Side-chain preferences of a minibinder against programmed cell death protein 5

The site on programmed cell death protein 5 from Oomycota poses a problem of mixed chemistry. Its helices and adjoining loops set methionine, leucine, valine and isoleucine among glutamines and charged residues, so a binder must cover nonpolar surface while leaving the polar groups nearby with partners or access to water. The binder here is a 75-residue minibinder, and each variant makes one edit to the best design so far, called the baseline. All structures and binding outcomes are computed predictions, not measurements.

Target sequence: MSQKTMEQMQAEQMKAKEQEQMRASLISQVLQPEARERLSRIAIVKPEKARAIEDMVIQMAQRGQLAAKIDEDKLIDLLNRAGETEEKQRTKVTMKRRTYFSDEDDDDDDDF

Starting binder sequence: SPEEEKEAAIRLFIEIMKRLERLGEENEELSGLQIALNVKLYDLMQGEPEGALEAAKEYKKELEEIEEKAKELSQ

Folding the sequences together gives this model.
């Protein structure tokens, strides 16, 4: 019984390592070199933000929205969007800087 | 056995990913195809293991088609 448990744990660890390898490969393949370097620096300072960016990139790729690799400018755009999302979740009333259009005719129900 | 099929599928995924990564470094024009196949491999690895080996074999055929396109571009 303990023999089977040890083998199962090793297999699960091996699968988890390979899954992380596949995630890393996907991320490295969708980013241009400059974008990869920037994401690496962000991961050192703010690993949770870097993870959120990686999740966004993977979702974009899964939805077929990536026909070419992401350059540094696009990565910066994603960083700004990720920061806005976190602020929205934390405060719920401080959504974005573009609220100055809300006086015009605000039909946006983007509380979702 | 199902465990042996899972292990074989994982080995095949890694082989495909390595070849695809090299291909993408050499052929920027194929980045879209490379990304699309990488996503399929990632999704398969995240999902249920049943049929994973057969799907991986199909993805290897896609890889071979992309490699053939790369060979034509290098001529």
């Amino acid at each position: 019984m303990s023999q089977k448990t040890m083998e199962q744990m090793q297999a699960e660890q091996m699968k988890a390592k390979e899954q992380e390898q596949m995630r890393a490969s996907l991320i490295s393949q969708v980013l241009q070199p400059e974008a990869r370097e920037r994401l690496s620096r962000i991961a050192i300072v703010k690993p949770e933000k870097a993870r959120a960016i990686e999740d966004m990139v993977i979702q974009m790729a899964q939805r077929g929205q990536l026909a070419a690799k992401i350059d540094e400018d696009k990565l910066i755009d994603l960083l700004n969007r990720a920061g806005e999302t976190e602020e929205k979740q934390r405060t719920k009333v401080t959504m974005k800087r573009r609220t100055y259009f809300s006086d015009e005719d605000d039909d946006d129900d983007d509380d979702f | 056995s199902p465990e042996e099929e899972k292990e074989a599928a994982i080995r095949l995924f890694i082989e495909i990913m390595k070849r695809l990564e090299r291909l993408g470094e050499e052929n920027e024009e194929l980045s879209g195809l490379q990304i699309a196949l990488n996503v399929k491999l990632y999704d398969l690895m995240q999902g249920e293991p049943e049929g994973a080996l057969e799907a991986a074999k199909e993805y290897k055929k896609e890889l071979e088609e992309i490699e053939e396109k790369a060979k034509e571009l290098s001529q």

Glu28Leu is evaluated for its effect on binding, and the predicted effect is unfavorable. In a binder loop, Glu28 only grazes target Gln32 and Lys69. The leucine variant cannot be placed reliably on the target, so its contacts offer no explanation, although a weak attraction between the glutamate and the lysine may be lost. The starting design remains the baseline.

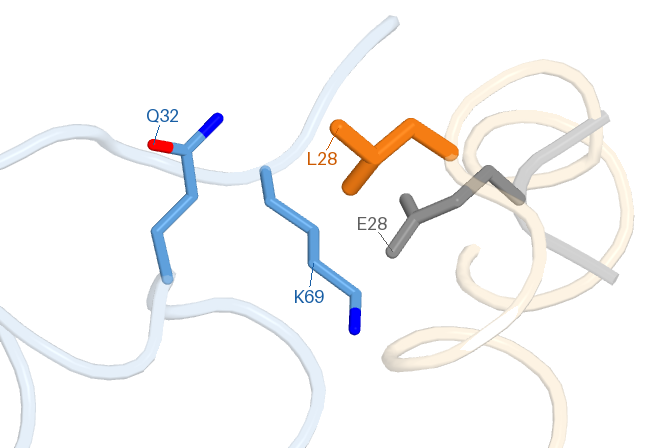
Glu28Leu, with the old side chain in gray, the new one in orange, and target Gln32 and Lys69 in blue. These views use one predicted model apiece and draw its polar contacts as dashes; the text counts only contacts that most of the models share.

The Phe13Ile variant is predicted to bind more strongly and becomes the baseline. Phe13, in the binder's first helix, makes no consistent contact with the target, whereas isoleucine rests against target Met22. The smaller, branched side chain may fit better beside that methionine. Elsewhere, binder Glu21 gains a hydrogen bond to target Ser25, and binder Met45 and Gly47 gain backbone hydrogen bonds to target Lys15. Binder Gln34 loses its hydrogen bond to target Gln29, and Met45 leaves target Glu18.

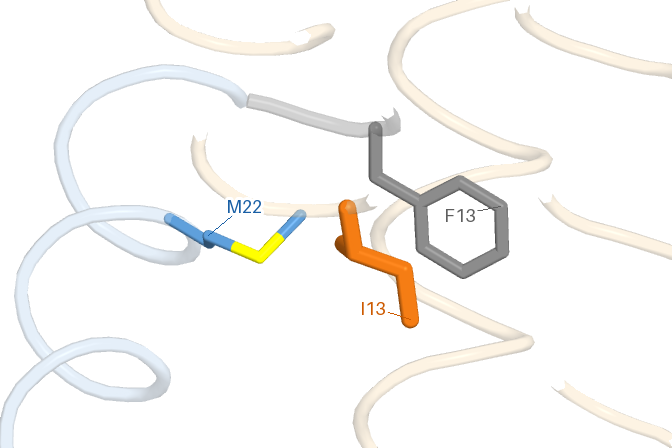
Phe13Ile beside target Met22.

By the model's reckoning, the Tyr42Trp variant is a weaker binder than the baseline. Tyr42, in the binder's second helix, nestles among target Met22, Arg23, Leu26 and Ile58. Tryptophan keeps all of these but Leu26, and binder Met45 loses its backbone hydrogen bond to target Lys15. The larger ring system probably sits less well in this largely nonpolar patch, and tyrosine stays.

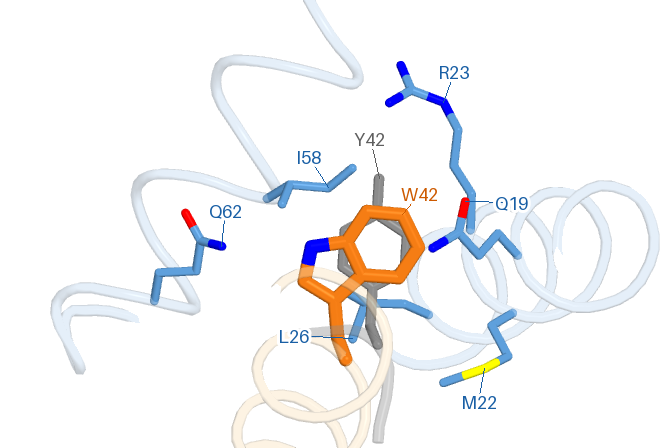
Tyr42Trp among target Met22, Arg23, Leu26 and Ile58.

The Gln46Arg variant's computed affinity appears far lower than the baseline's, and the edit is dropped. Gln46, at the end of the binder's second helix, lies just within reach of target Lys15 and Gln19. With arginine, no dependable bound arrangement emerges. Repulsion from target Lys15 or Arg23 is plausible, but there are no contacts to confirm it.

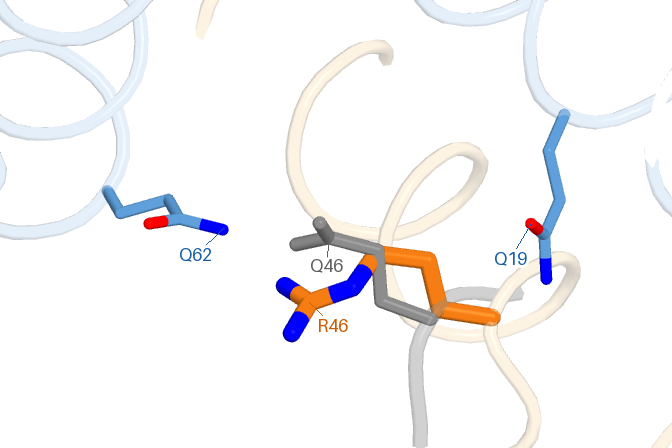
Gln46Arg with target Gln19 and Gln62.

For Met45Leu, the predicted effect on binding is unfavorable. Met45, in the binder's second helix, lies against target Lys15, Gln19 and Met22 and makes backbone hydrogen bonds to Lys15 and Gln19. Leucine retains only the packing against Gln19 and Met22. Hydrogen bonds from binder Glu21 to target Ser25 and from binder Gly47 to target Lys15 also disappear, although binder Ile35 gains contact with target Leu66. Methionine, which is kept, may follow this surface better because it is longer and unbranched.

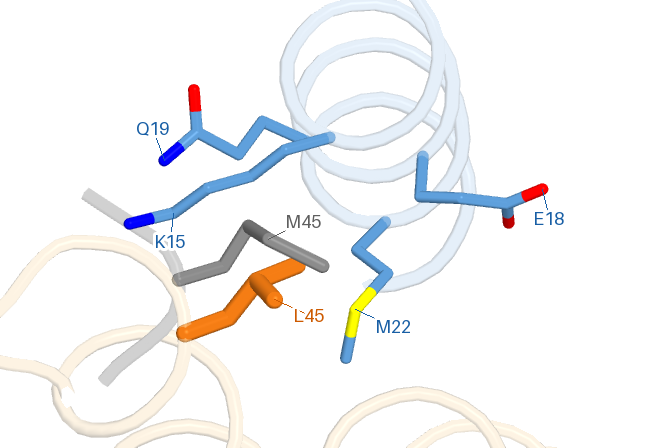
Met45Leu with target Lys15, Glu18, Gln19 and Met22.

The Glu3Ala variant is expected to bind about as strongly as the baseline and is not adopted. Glu3, early in the binder's first helix, merely brushes target Glu7, and alanine makes no lasting contact. Binder Met45 regains contact with target Glu18 without evident benefit. Position 3 seems too peripheral to matter much.

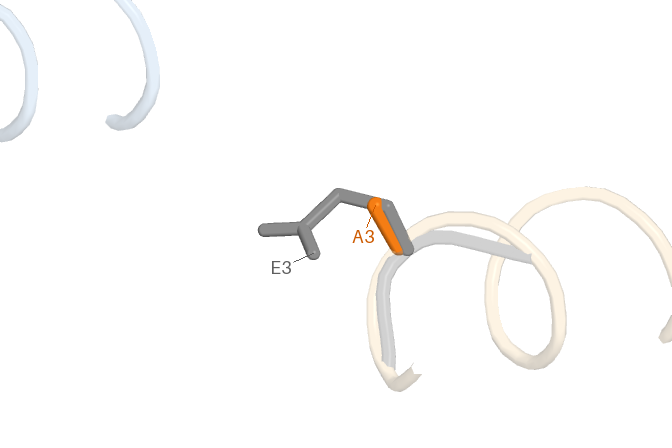
Glu3Ala, with the old binder laid onto the new pose and no target residue close enough to be drawn.

The model rates the Ile10Arg variant a far stronger binder than the baseline, and the edit is carried forward. Ile10, in the binder's first helix, touches target Met14 and Lys15. Arginine lies along target Lys15 and Glu18 and forms a salt bridge with Glu18. The gain probably comes from giving that carboxylate a polar partner, which isoleucine cannot be. Binder Glu25 also gains contact with target Lys69, and binder Asn38 gains a hydrogen bond to target Ser25 and contact with target Gln29. The backbone bonds from binder Met45 and Gly47 to target Lys15 are lost, which suggests that they are dispensable.

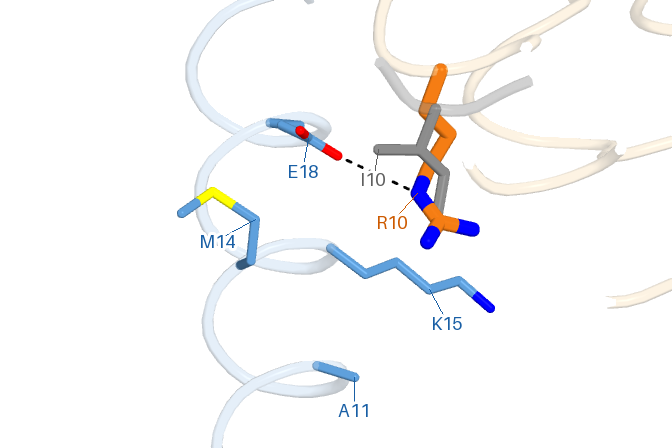
Ile10Arg with target Ala11, Met14, Lys15 and Glu18.

The Asn38Ala variant's modelled affinity appears higher, making it the new baseline. Asn38, in the binder's second helix, hydrogen bonds to target Ser25 and Gln29 and presses against target Leu26 and Gln29, whereas alanine scarcely reaches Leu26 and Gln29. However, binder Met17 now meets Leu26, and binder Glu21 contacts Gln29 and hydrogen bonds to target Ser28. Binder Glu25 loses its packing and salt bridge with target Lys69, and binder Val39 leaves Leu26. A small, helix-favoring residue may let its neighbors settle against the target, outweighing the lost bonds.

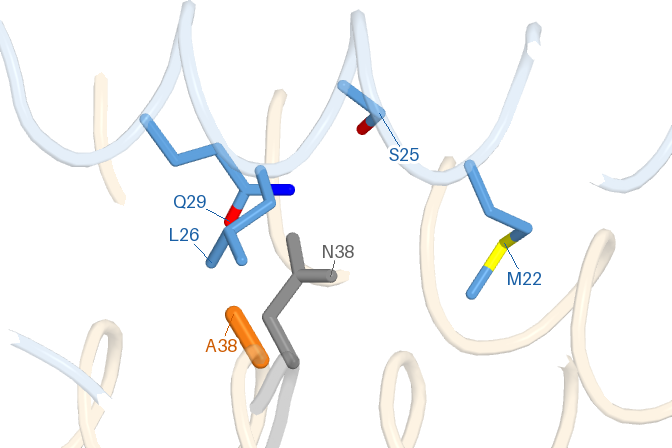
Asn38Ala with target Met22, Ser25, Leu26 and Gln29.

Met17Val is assessed for its effect on binding, and the prediction is neutral. Met17, in the binder's first helix, spans target Met22, Ser25 and Leu26. The shorter valine reaches only Met22, and binder Glu21 loses its hydrogen bond to target Ser28. A modest aliphatic contact with Met22 may be enough here. The baseline keeps methionine.

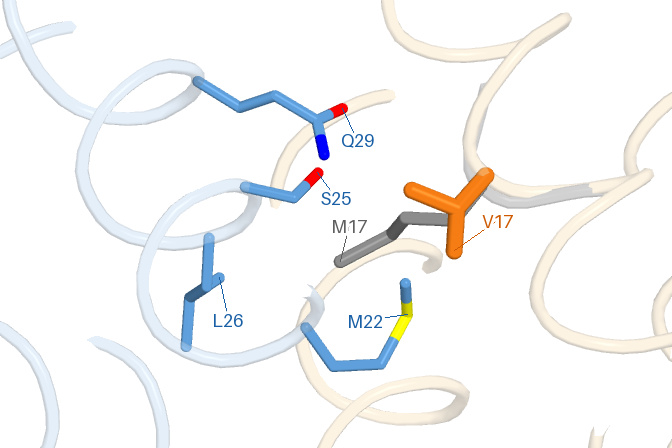
Met17Val with target Met22, Ser25, Leu26 and Gln29.

The Arg10His variant is predicted to bind about as strongly as the baseline. Binder Arg10 contacts target Lys15 and forms the salt bridge with target Glu18, while histidine simply hydrogen bonds to Glu18. Together with the isoleucine result, this suggests that a polar partner for the carboxylate matters more than a full positive charge. Arginine is retained.

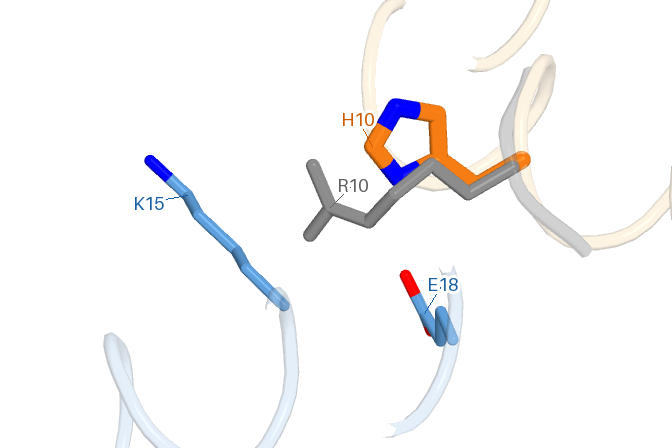
Arg10His with target Lys15 and Glu18.

As modelled, the Lys18Phe variant is about as good a binder as the baseline, which is unchanged. Lys18, in the binder's first helix, makes only glancing contact with target Gln21, and phenylalanine finds no steady partner. Extra nonpolar surface apparently adds little where the target does not cover it.

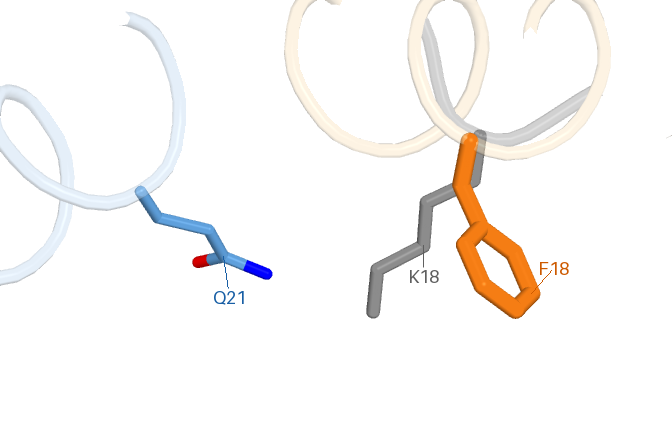
Lys18Phe near target Gln21.

The Gln46Tyr variant's predicted affinity seems about the same as the baseline's, so glutamine stays. In the current baseline, binder Gln46 leans on target Gln19 and hydrogen bonds to its backbone. Tyrosine does both, although binder Tyr42 loses contact with target Met22. Since a bulky ring is tolerated, the earlier arginine penalty more likely reflects charge than size.

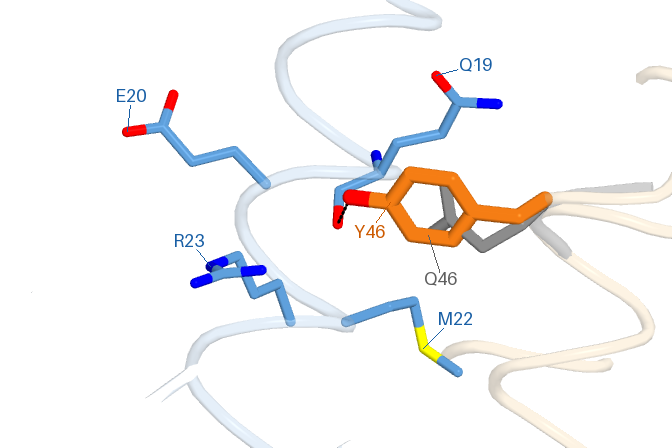
Gln46Tyr with target Gln19, Glu20, Met22 and Arg23.

For Ile14Leu, the computed effect on binding is neutral. Ile14, in the binder's first helix, sits against target Glu18 and Met22. Leucine preserves these contacts and extends to target Gln21 with no clear advantage. Either isomer seems to supply enough aliphatic surface, and isoleucine remains.

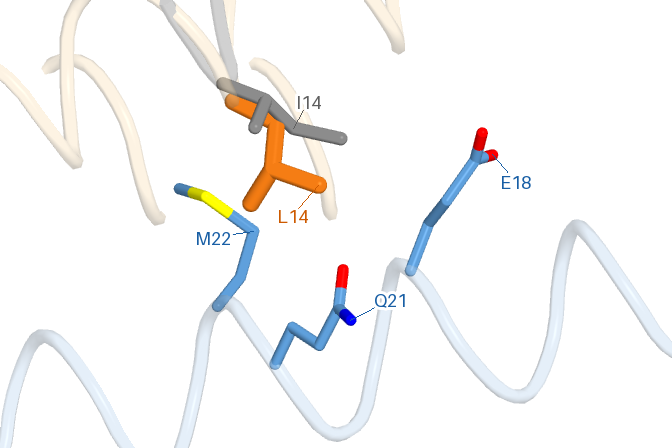
Ile14Leu with target Glu18, Gln21 and Met22.

The Tyr42Pro variant is expected to bind far less strongly and is set aside. Proline still touches target Met22 and Leu26 but gives up the tyrosine's contacts with target Arg23 and Ile58. Hydrogen bonds from binder Glu21 to target Ser25 and from binder Asp43 to target Gln62 vanish, as does contact between binder Ile35 and target Ala68. A new backbone hydrogen bond from binder Met17 to target Gln29 and contact between binder Val39 and target Leu26 do not compensate. Proline lacks both the aromatic ring and a backbone amide hydrogen, so it probably underfills the patch and distorts the helix.

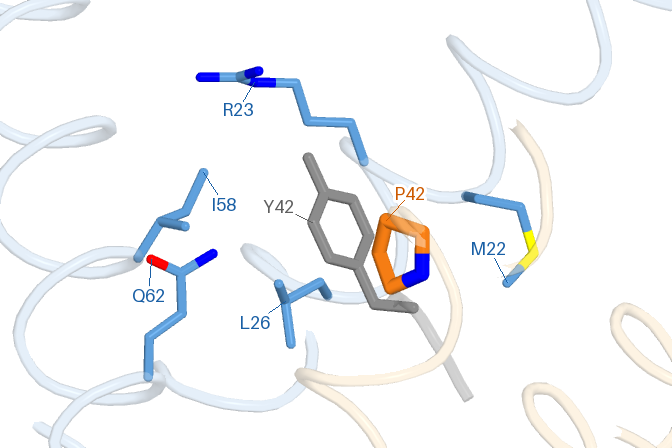
Tyr42Pro among target Met22, Arg23, Leu26 and Ile58.

By the model's estimate, the Gln46Ser variant roughly matches the baseline as a binder, and it is not carried forward. Serine gives up the glutamine's packing against target Gln19 but still hydrogen bonds to that residue. Uncharged hydrogen-bonding side chains of quite different sizes therefore seem acceptable here.

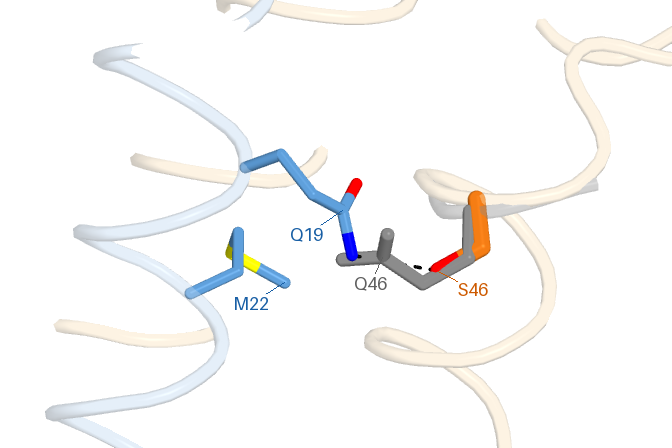
Gln46Ser with target Gln19 and Met22.

The Gln34Val variant's computed affinity appears about equal to that of the baseline, which stands. Gln34, in the binder's second helix, hydrogen bonds to target Gln29, whereas valine hardly reaches it. Binder Ser31 and Ile35 also lose contact with target Lys69. The hydrogen bond may be worth little because water can satisfy the same groups.

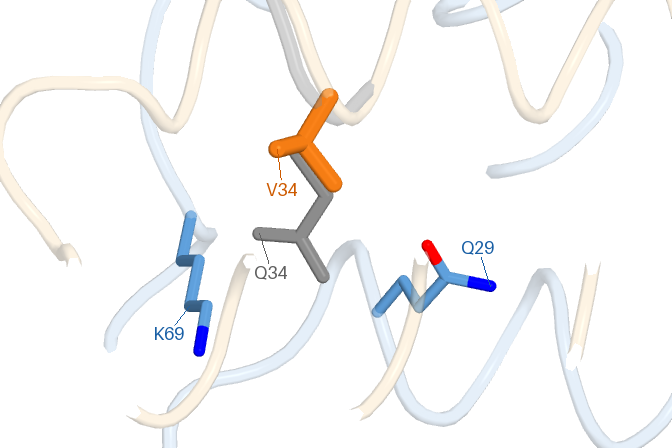
Gln34Val with target Gln29 and Lys69.

Met17Tyr is evaluated for its effect on binding, and the prediction is strongly unfavorable. Tyrosine keeps the methionine's contacts with target Met22 and Ser25 but loses target Leu26. Binder Glu21 loses its hydrogen bond to target Ser28 and its contact with target Gln29, which binder Ala38 now touches, and binder Ser31 leaves target Lys69. Valine also loses Leu26 without penalty, so the likelier cause is a rigid, polar-tipped ring crowding the interface. Methionine stays.

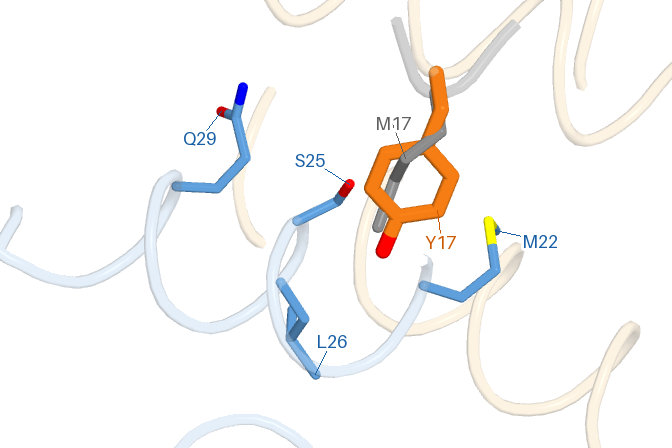
Met17Tyr with target Met22, Ser25, Leu26 and Gln29.

The Glu21Tyr variant is predicted to bind about as strongly as the baseline and is not adopted. Glu21, in the binder's first helix, hydrogen bonds to target Ser25 and Ser28 and contacts target Gln29. Tyrosine instead lies across target Ser28, Gln29 and Arg36 and hydrogen bonds to Arg36. Binder Glu25 gains salt bridges with target Arg36 and Lys69, and binder Met17 gains a backbone hydrogen bond to Gln29. The new interactions seem roughly to balance those lost.

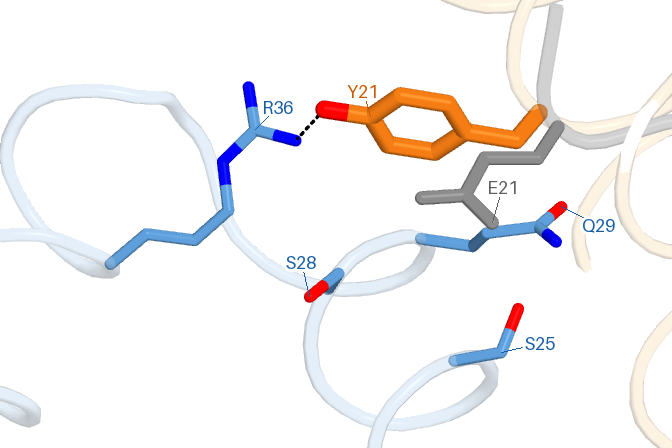
Glu21Tyr with target Ser25, Ser28, Gln29 and Arg36.

The best design in the series carries Phe13Ile, Ile10Arg and Asn38Ala. It is predicted to bind far better than the starting design, and its interface is modelled with confidence.

Final binder sequence: SPEEEKEAARRLIIEIMKRLERLGEENEELSGLQIALAVKLYDLMQGEPEGALEAAKEYKKELEEIEEKAKELSQ

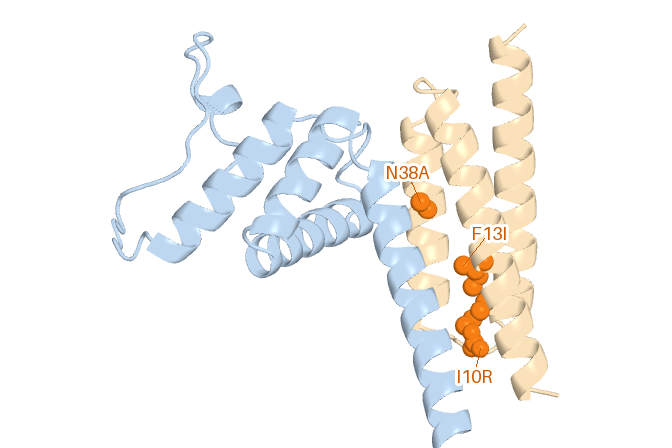
The whole final complex, with the target in pale blue, the binder in pale orange, and the side chains that differ from the start as orange spheres.

The predictions favor a binder with a closely fitted nonpolar center around target Met22 and Leu26. On the binder, this means isoleucine over phenylalanine at position 13, isoleucine or leucine at 14, methionine or valine at 17, alanine over asparagine at 38, and methionine over leucine at 45. Tyrosine at 42 extends this center to target Arg23 and Ile58. Binder Ile35 covers target Val30, Leu66, Ala68 and Lys69, and binder Val39 covers target Ala61 and Gln62, although no variant tests either position.

Around that center, the clearest predicted preference is for a polar partner to target Glu18, either arginine or histidine at binder position 10. Glutamate is favored over leucine at binder position 28, where it pairs with target Lys69 in the final design, and binder position 46 suits an uncharged side chain that hydrogen bonds to target Gln19. Binder positions 3, 18, 21 and 34 tolerate the replacements tried. The predictions argue against tryptophan at binder position 42, and most strongly against proline there, tyrosine at 17 and arginine at 46.